The site on MrtJ, a JDVT-CTERM system glutamic-type intramembrane protease from Thermithiobacillus, is a largely helical surface where greasy side chains sit among polar and charged ones. A binder has to cover the first kind without burying the second unpaired. All structures and binding outcomes here are computational estimates, and none has been measured.

Target sequence: MTPAAAWGLRGCRGFGRDPLWWAALLGGPVFWLLWAQWHPPARAALPLVFWFSVVLWQPILEELFFRGFLQGRFLRQAWGARRLGGISAANALTALIFALFHLLQHSPFWAAAVFIPGLLFGCLRERSGCIYAPFALHAFYNLGYFLLWPP

Starting design, a 68-residue minibinder with three helices: RDDSDDDDLVKKFKRRHKRQLKNWIKFYKFLKSAKDHNPLFYFLFGGDDDDDDDDDDFFKFLKVAAKF

This is the structural model for those sequences.
Amino acid sequence: MTPAAAWGLRGCRGFGRDPLWWAALLGGPVFWLLWAQWHPPARAALPLVFWFSVVLWQPILEELFFRGFLQGRFLRQAWGARRLGGISAANALTALIFALFHLLQHSPFWAAAVFIPGLLFGCLRERSGCIYAPFALHAFYNLGYFLLWPP
Amino acid sequence: RDDSDDDDLVKKFKRRHKRQLKNWIKFYKFLKSAKDHNPLFYFLFGGDDDDDDDDDDFFKFLKVAAKF
Repeated sequence: MTPAAAWGLRGCRGFGRDPLWWAALLGGPVFWLLWAQWHPPARAALPLVFWFSVVLWQPILEELFFRGFLQGRFLRQAWGARRLGGISAANALTALIFALFHLLQHSPFWAAAVFIPGLLFGCLRERSGCIYAPFALHAFYNLGYFLLWPP
Repeated sequence: RDDSDDDDLVKKFKRRHKRQLKNWIKFYKFLKSAKDHNPLFYFLFGGDDDDDDDDDDFFKFLKVAAKF
């Protein structure tokens, strides 16, 4: 297997006709509307380097490692291909490790909260065969969140 | 906005970037150590692939990215 295929960069299926992709895109704005009920949105002029970091750089690193390399490796294991509902064991463990990684940098509440989108990113990785749908969704979620709740 | 403000923004971005990469390197080393010292992690990763080019490629990428 080529390195590019191992990292989820080749062997892709299109995701534009996947209903989960469109539900996930809509889920971002729905969550933001609900979150706004308890956390009033604010506005801030943030530098371009901040937007590059949270919209492109961090999601690329995170999805390349977690959905590309780590989940790809777990999926190649017999245990990792086992599924409960739409969730593979590989996806579940990857999302757990993803949440634990965020515990190093954020509050326990925030780390636990990222487990849900982590599972969603893992589902899209498996359904599309590549990391591009998870990356695009991750970038979109970060963009919308920080537009409404700047640090 | 003057040049000192732009320089401060670039310096802040570079510090955050380097801190992120240090955290990534610590995290990668933790996973590698867990696989080497814990039979459960060894099984989960599918055995002794740790020296595969894939692991080394990501680590090399992180080290190169830390220079920018």

Each variant carries mutations made to the template, the best binder up to that point.

The predicted effect of D55K and F58D on affinity is strongly detrimental. In binder helix 3, Asp55 forms a salt bridge with the target's Arg73, and Phe58 rests against its Trp7 and Phe65. The variant has no reliable pose, but a positive charge facing arginine and a carboxylate among aromatic rings are both plausible causes. The template stays.

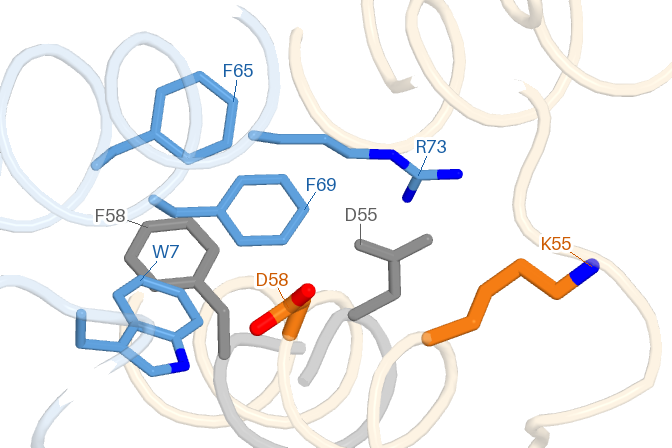
D55K and F58D are laid onto the earlier pose near target Trp7, Phe65, Phe69 and Arg73, with old side chains gray, new ones orange and target residues blue. Each close-up shows one of several predicted models, with close polar atoms joined by dashes; only those that persist from model to model count as bonds in the text.

The sequence containing D54E and D57A is predicted to bind much more tightly. Binder position 54 trades the target's Trp7 for Pro3, while position 57 has no lasting contact before or after. The pose shifts, bringing binder Leu9 onto the target's Phe50 and Pro151. The gain may lie in this repositioning, since the mutated residues' own contacts explain little. This variant becomes the template.

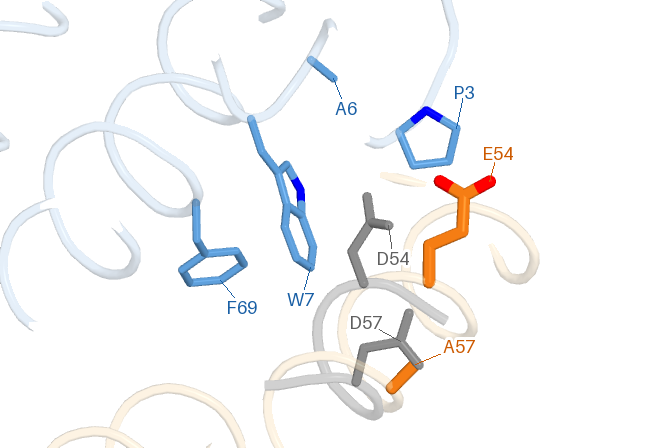
D54E and D57A are shown with target Pro3, Ala6, Trp7 and Phe69.

Versus the template, the variant with L9I and H17S is expected to bind worse. In binder helix 1, Ile9 meets the target's Val49 in place of Phe50 and Pro151. Ser17 hydrogen-bonds to target Trp57 but gives up the histidine's packing against Gln58 and Leu61. The new bond apparently cannot repay the lost packing, and neither mutation is kept.

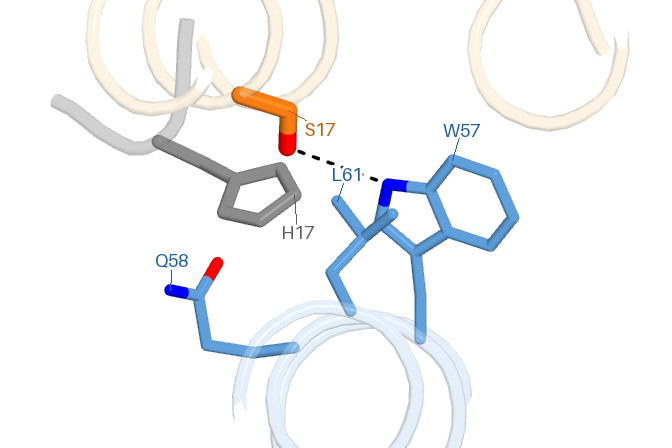
H17S is shown with target Trp57, Gln58 and Leu61.

According to the prediction, Y42A and F58M make the binder better at holding the target. Tyr42, in binder helix 2, only grazes the target's Gln77, so alanine gives up little. Met58 keeps the phenylalanine's contacts with target Trp7, Leu64 and Phe65 and adds Phe69. A flexible nonpolar chain may fit between these rings more easily, although the two mutations are not tested apart. Both enter the template.

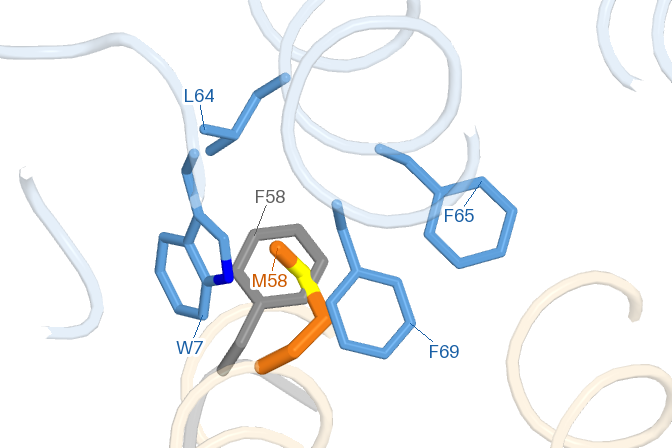
F58M is shown with target Trp7, Leu64, Phe65 and Phe69.

For binding to the target, L21E with E54D is predicted to be detrimental. Binder Leu21 lies against the target's Leu61, a contact glutamate loses. In the current template, binder Glu54 hydrogen-bonds to target Trp7, packs against Trp7 and Phe69, and pairs with Arg73 and Arg76. The shorter aspartate retains only the hydrogen bond and the Arg73 bridge, and the pose moves. Either loss could matter, and the template stands.

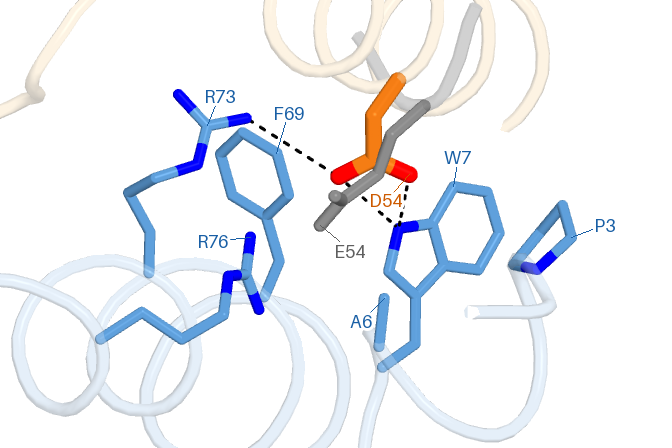
E54D is shown with target Trp7, Phe69, Arg73 and Arg76.

No effect on affinity is expected from G46Q and A57M. Binder loop position 46 bonds to the target's Gln77 through the backbone, which glutamine can do as well as glycine. Met57 adds target Pro3 to the alanine's contact with Trp7, with no evident benefit. Neither is adopted.

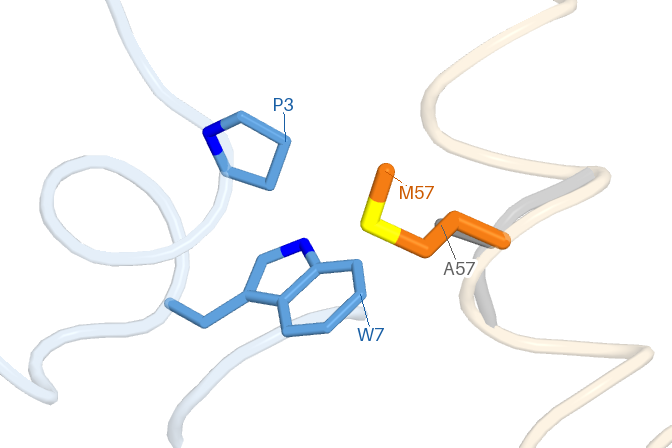
A57M is shown with target Pro3 and Trp7.

The sequence containing F27M and Y28G is modelled as binding about as tightly as the template. Binder Met27 still covers the target's Leu70, Ile97 and Phe101, and also reaches Phe65. Gly28 loses the tyrosine's packing on target Phe69 and Leu70 and its hydrogen bond to Arg73. Either those contacts are dispensable or methionine compensates for them. The template is unchanged.

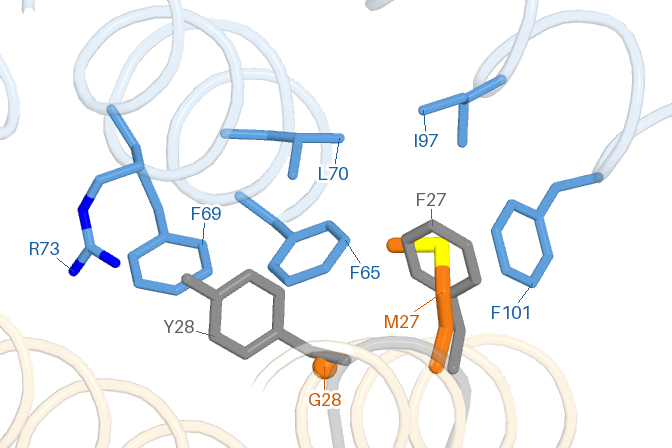
F27M and Y28G are shown with target Phe65, Phe69, Leu70, Arg73, Ile97 and Phe101.

Compared with the template, the variant with F13N and H17N is predicted to bind better. Binder Phe13 lies on the target's Phe50 and Val54, while His17 contacts Trp57, Gln58 and Leu61. Both asparagines hydrogen-bond to target Ser53 and Gln58, and Asn13 still touches Phe50. Amides can both donate and accept hydrogen bonds, which probably suits this polar patch better than the rings do. The pair joins the template.

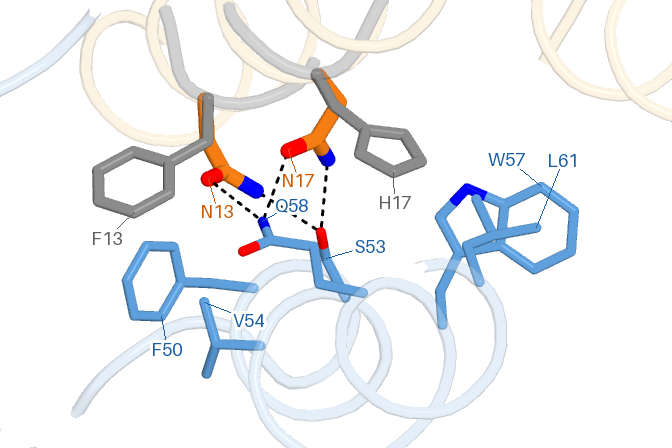
F13N and H17N are shown with target Phe50, Ser53, Val54, Trp57, Gln58 and Leu61.

By the prediction, D5E and N23A leave the binder no better or worse at holding the target. Binder position 5 has no stable partner with either acid. Ala23 touches the target's Phe101 as asparagine does, suggesting that the amide is not needed. The template stays.

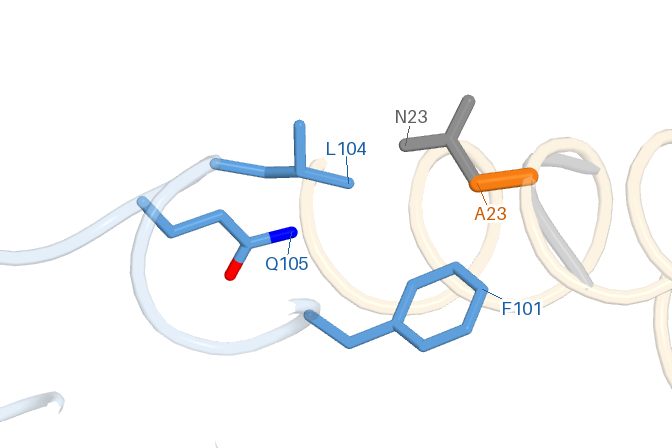
N23A is shown with target Phe101, Leu104 and Gln105.

For binding, R16A together with N23A is computed to be neutral. Binder Ala16 loses the arginine's hydrogen bond to the target's Gln58 but settles against Gln105, with a backbone hydrogen bond. Ala23 again keeps target Phe101. Neither original side chain seems essential, and neither mutation is carried forward.

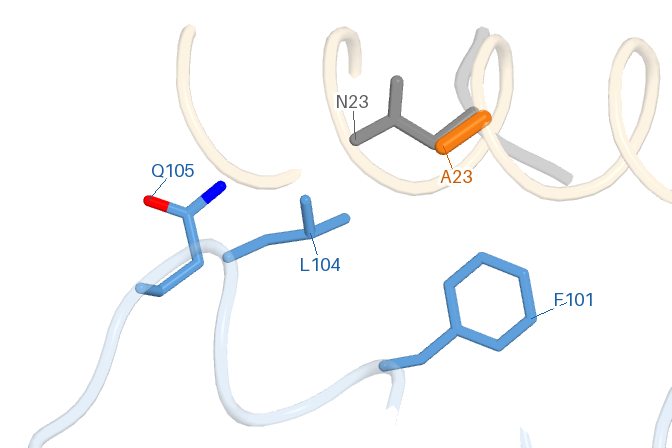
N23A in this variant is shown with target Phe101, Leu104 and Gln105.

The expected effect of N17H and M58I on affinity is severely detrimental. Binder His17 makes no lasting contact, forfeiting the asparagine's bonds to target Ser53 and Gln58, and binder Leu9 leaves Phe50 and Pro151. Ile58 touches the same target residues as methionine: Trp7, Phe65 and Phe69. The contacts therefore point toward position 17, though isoleucine's branched shape may also cost something. The template is retained.

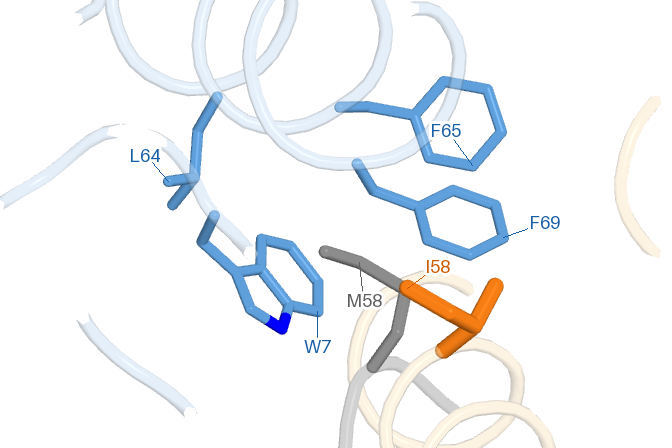
M58I is shown with target Trp7, Leu64, Phe65 and Phe69.

The sequence containing W24M and F45M is predicted to bind with much the same tightness. Binder Met24 reaches everything the tryptophan does: target Leu61, Glu62, Phe65, Phe66 and Phe101. In helix 2, Met45 stays on target Arg73 and Phe74 but loses Phe69 and a backbone bond to Arg73. Nonpolar coverage appears to matter more here than an aromatic ring. The template does not change.

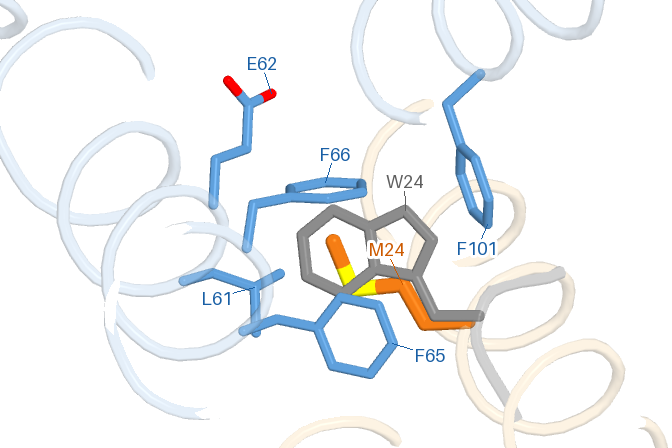
W24M is shown with target Leu61, Glu62, Phe65, Phe66 and Phe101.

Against the template, the variant with L9M and R19K is expected to bind worse. Binder Met9 keeps the target's Phe50 but exchanges Pro151 for Pro47 and Val49, while binder Asp6 and Val10 lose Pro47. Lys19 lacks the arginine's hydrogen bond to target Gln105. As with isoleucine, replacing Leu9 may unseat this end of helix 1, but the lost bond could equally be responsible. Both mutations are dropped.

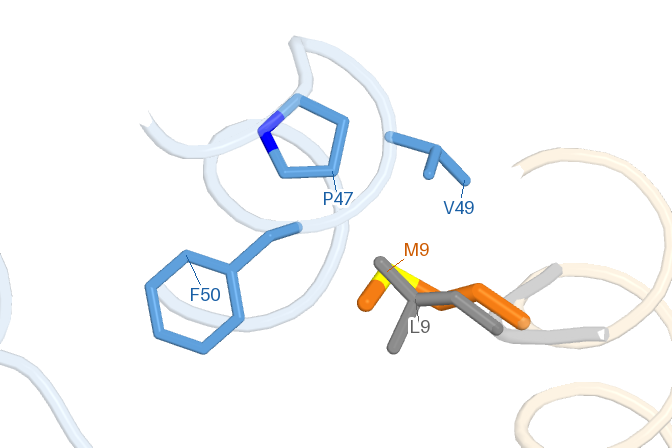
L9M is shown with the old binder laid onto the new pose, beside target Pro47, Val49 and Phe50.

The prediction is that E54Y and F61W make the binder far worse at holding the target. Binder Tyr54 packs against target Ala6, Trp7, Phe69 and Arg73 and bonds to the backbone of Gly68 and Phe69, but cannot form the glutamate's salt bridges. Binder Asp51 also loses its bridge to Arg73, and Trp61 leaves target Leu61 and Leu64 for Trp7. Added bulk seems a poor trade for charge pairing and the phenylalanine's fit. The template stands.

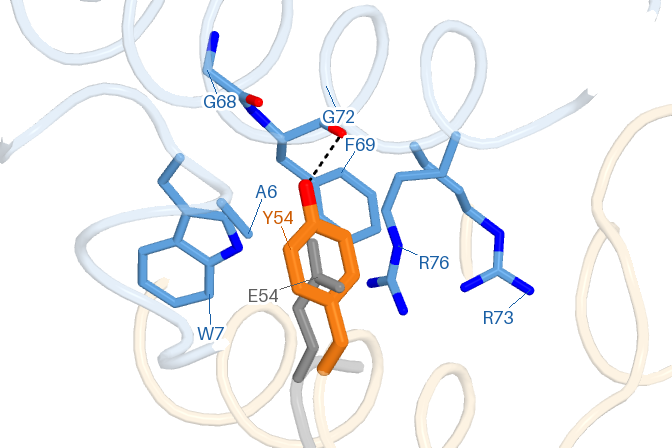
E54Y is shown with target Ala6, Trp7, Gly68, Phe69, Arg73 and Arg76.

For binding to the target, R16T with D55Y is modelled as detrimental. Binder Thr16 loses the bond to target Gln58 and only brushes Gln105. Tyr55 packs on target Phe69 and Arg73 and replaces the salt bridge to Arg73 with a hydrogen bond. Since alanine is tolerated at position 16, the missing charge at 55 is the likelier cause. Neither is kept.

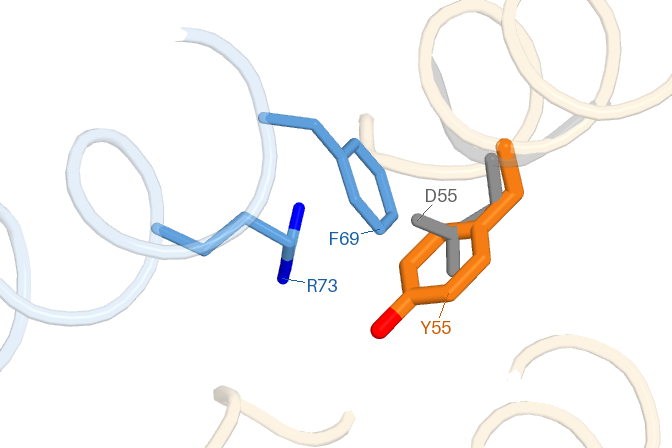
D55Y is shown with target Phe69 and Arg73.

The computed effect of R1M and A65G on affinity is detrimental. Binder Arg1 only skims the target's loop residues Ala44, Ala45, Leu46 and Pro151, and methionine has no stable contact. Gly65 loses most of the alanine's contact with target Trp57 and may loosen helix 3. These small contact changes do not fully explain the result. The template stays.

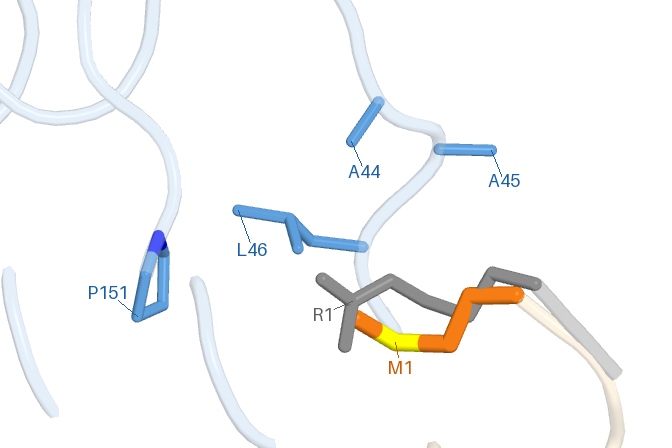
R1M is shown with target Ala44, Ala45, Leu46 and Pro151.

The sequence containing D6R and D51K is predicted to bind more loosely. Binder position 6 touches the target's Pro47 with either residue. Binder Asp51 pairs with target Arg73 and Arg76 and makes a backbone bond to Arg73, whereas lysine hardly reaches that residue. Charge reversal beside the arginines is the probable cause, and the template is kept.

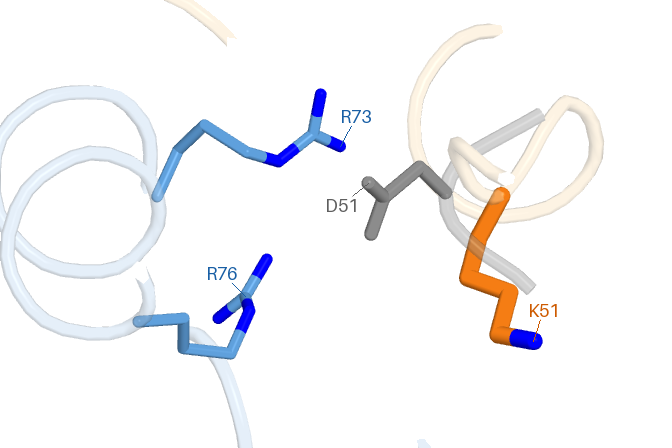
D51K is shown with target Arg73 and Arg76.

The best design overall carries F13N, H17N, Y42A, D54E, D57A and F58M. It has a confidently modelled interface and is predicted to bind far better than the starting design.

Its sequence: RDDSDDDDLVKKNKRRNKRQLKNWIKFYKFLKSAKDHNPLFAFLFGGDDDDDDEDDAMFKFLKVAAKF

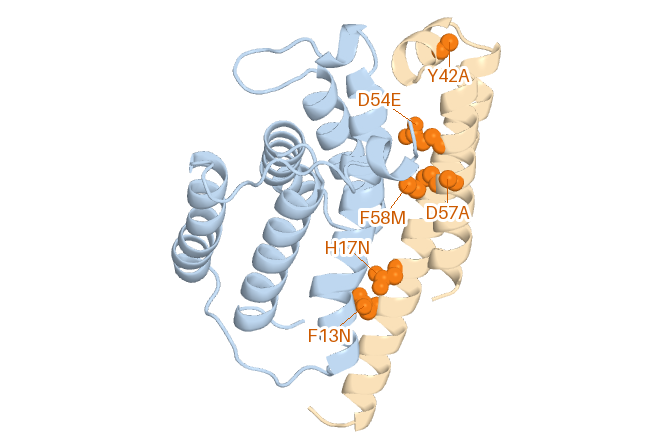
The final complex is shown with the target pale blue, the binder pale orange and the side chains that differ from the start as orange spheres.

The predictions favor a binder that matches each patch of this target separately, with the caution that every mutation was tested in a pair. The target's Arg73 and Arg76 call for acids on helix 3: Asp51, Glu54 and Asp55. Its Ser53 and Gln58 suit small amides at binder positions 13 and 17.

The nonpolar face around target Trp7, Leu61, Phe65, Phe69 and Phe101 wants hydrophobic side chains at binder positions 21, 24, 27, 58 and 61. Methionine is favored at 58 and tolerated at 24 and 27, as it is at 45 beside target Phe74. Binder Leu9, against target Phe50 and Pro151, is best retained, as are Arg19 and Ala65 on weaker evidence. Binder positions 5, 23 and 46 appear permissive. The changes to avoid are lysine or tyrosine in place of the helix 3 acids, carboxylates on the nonpolar face, and serine or histidine at binder position 17.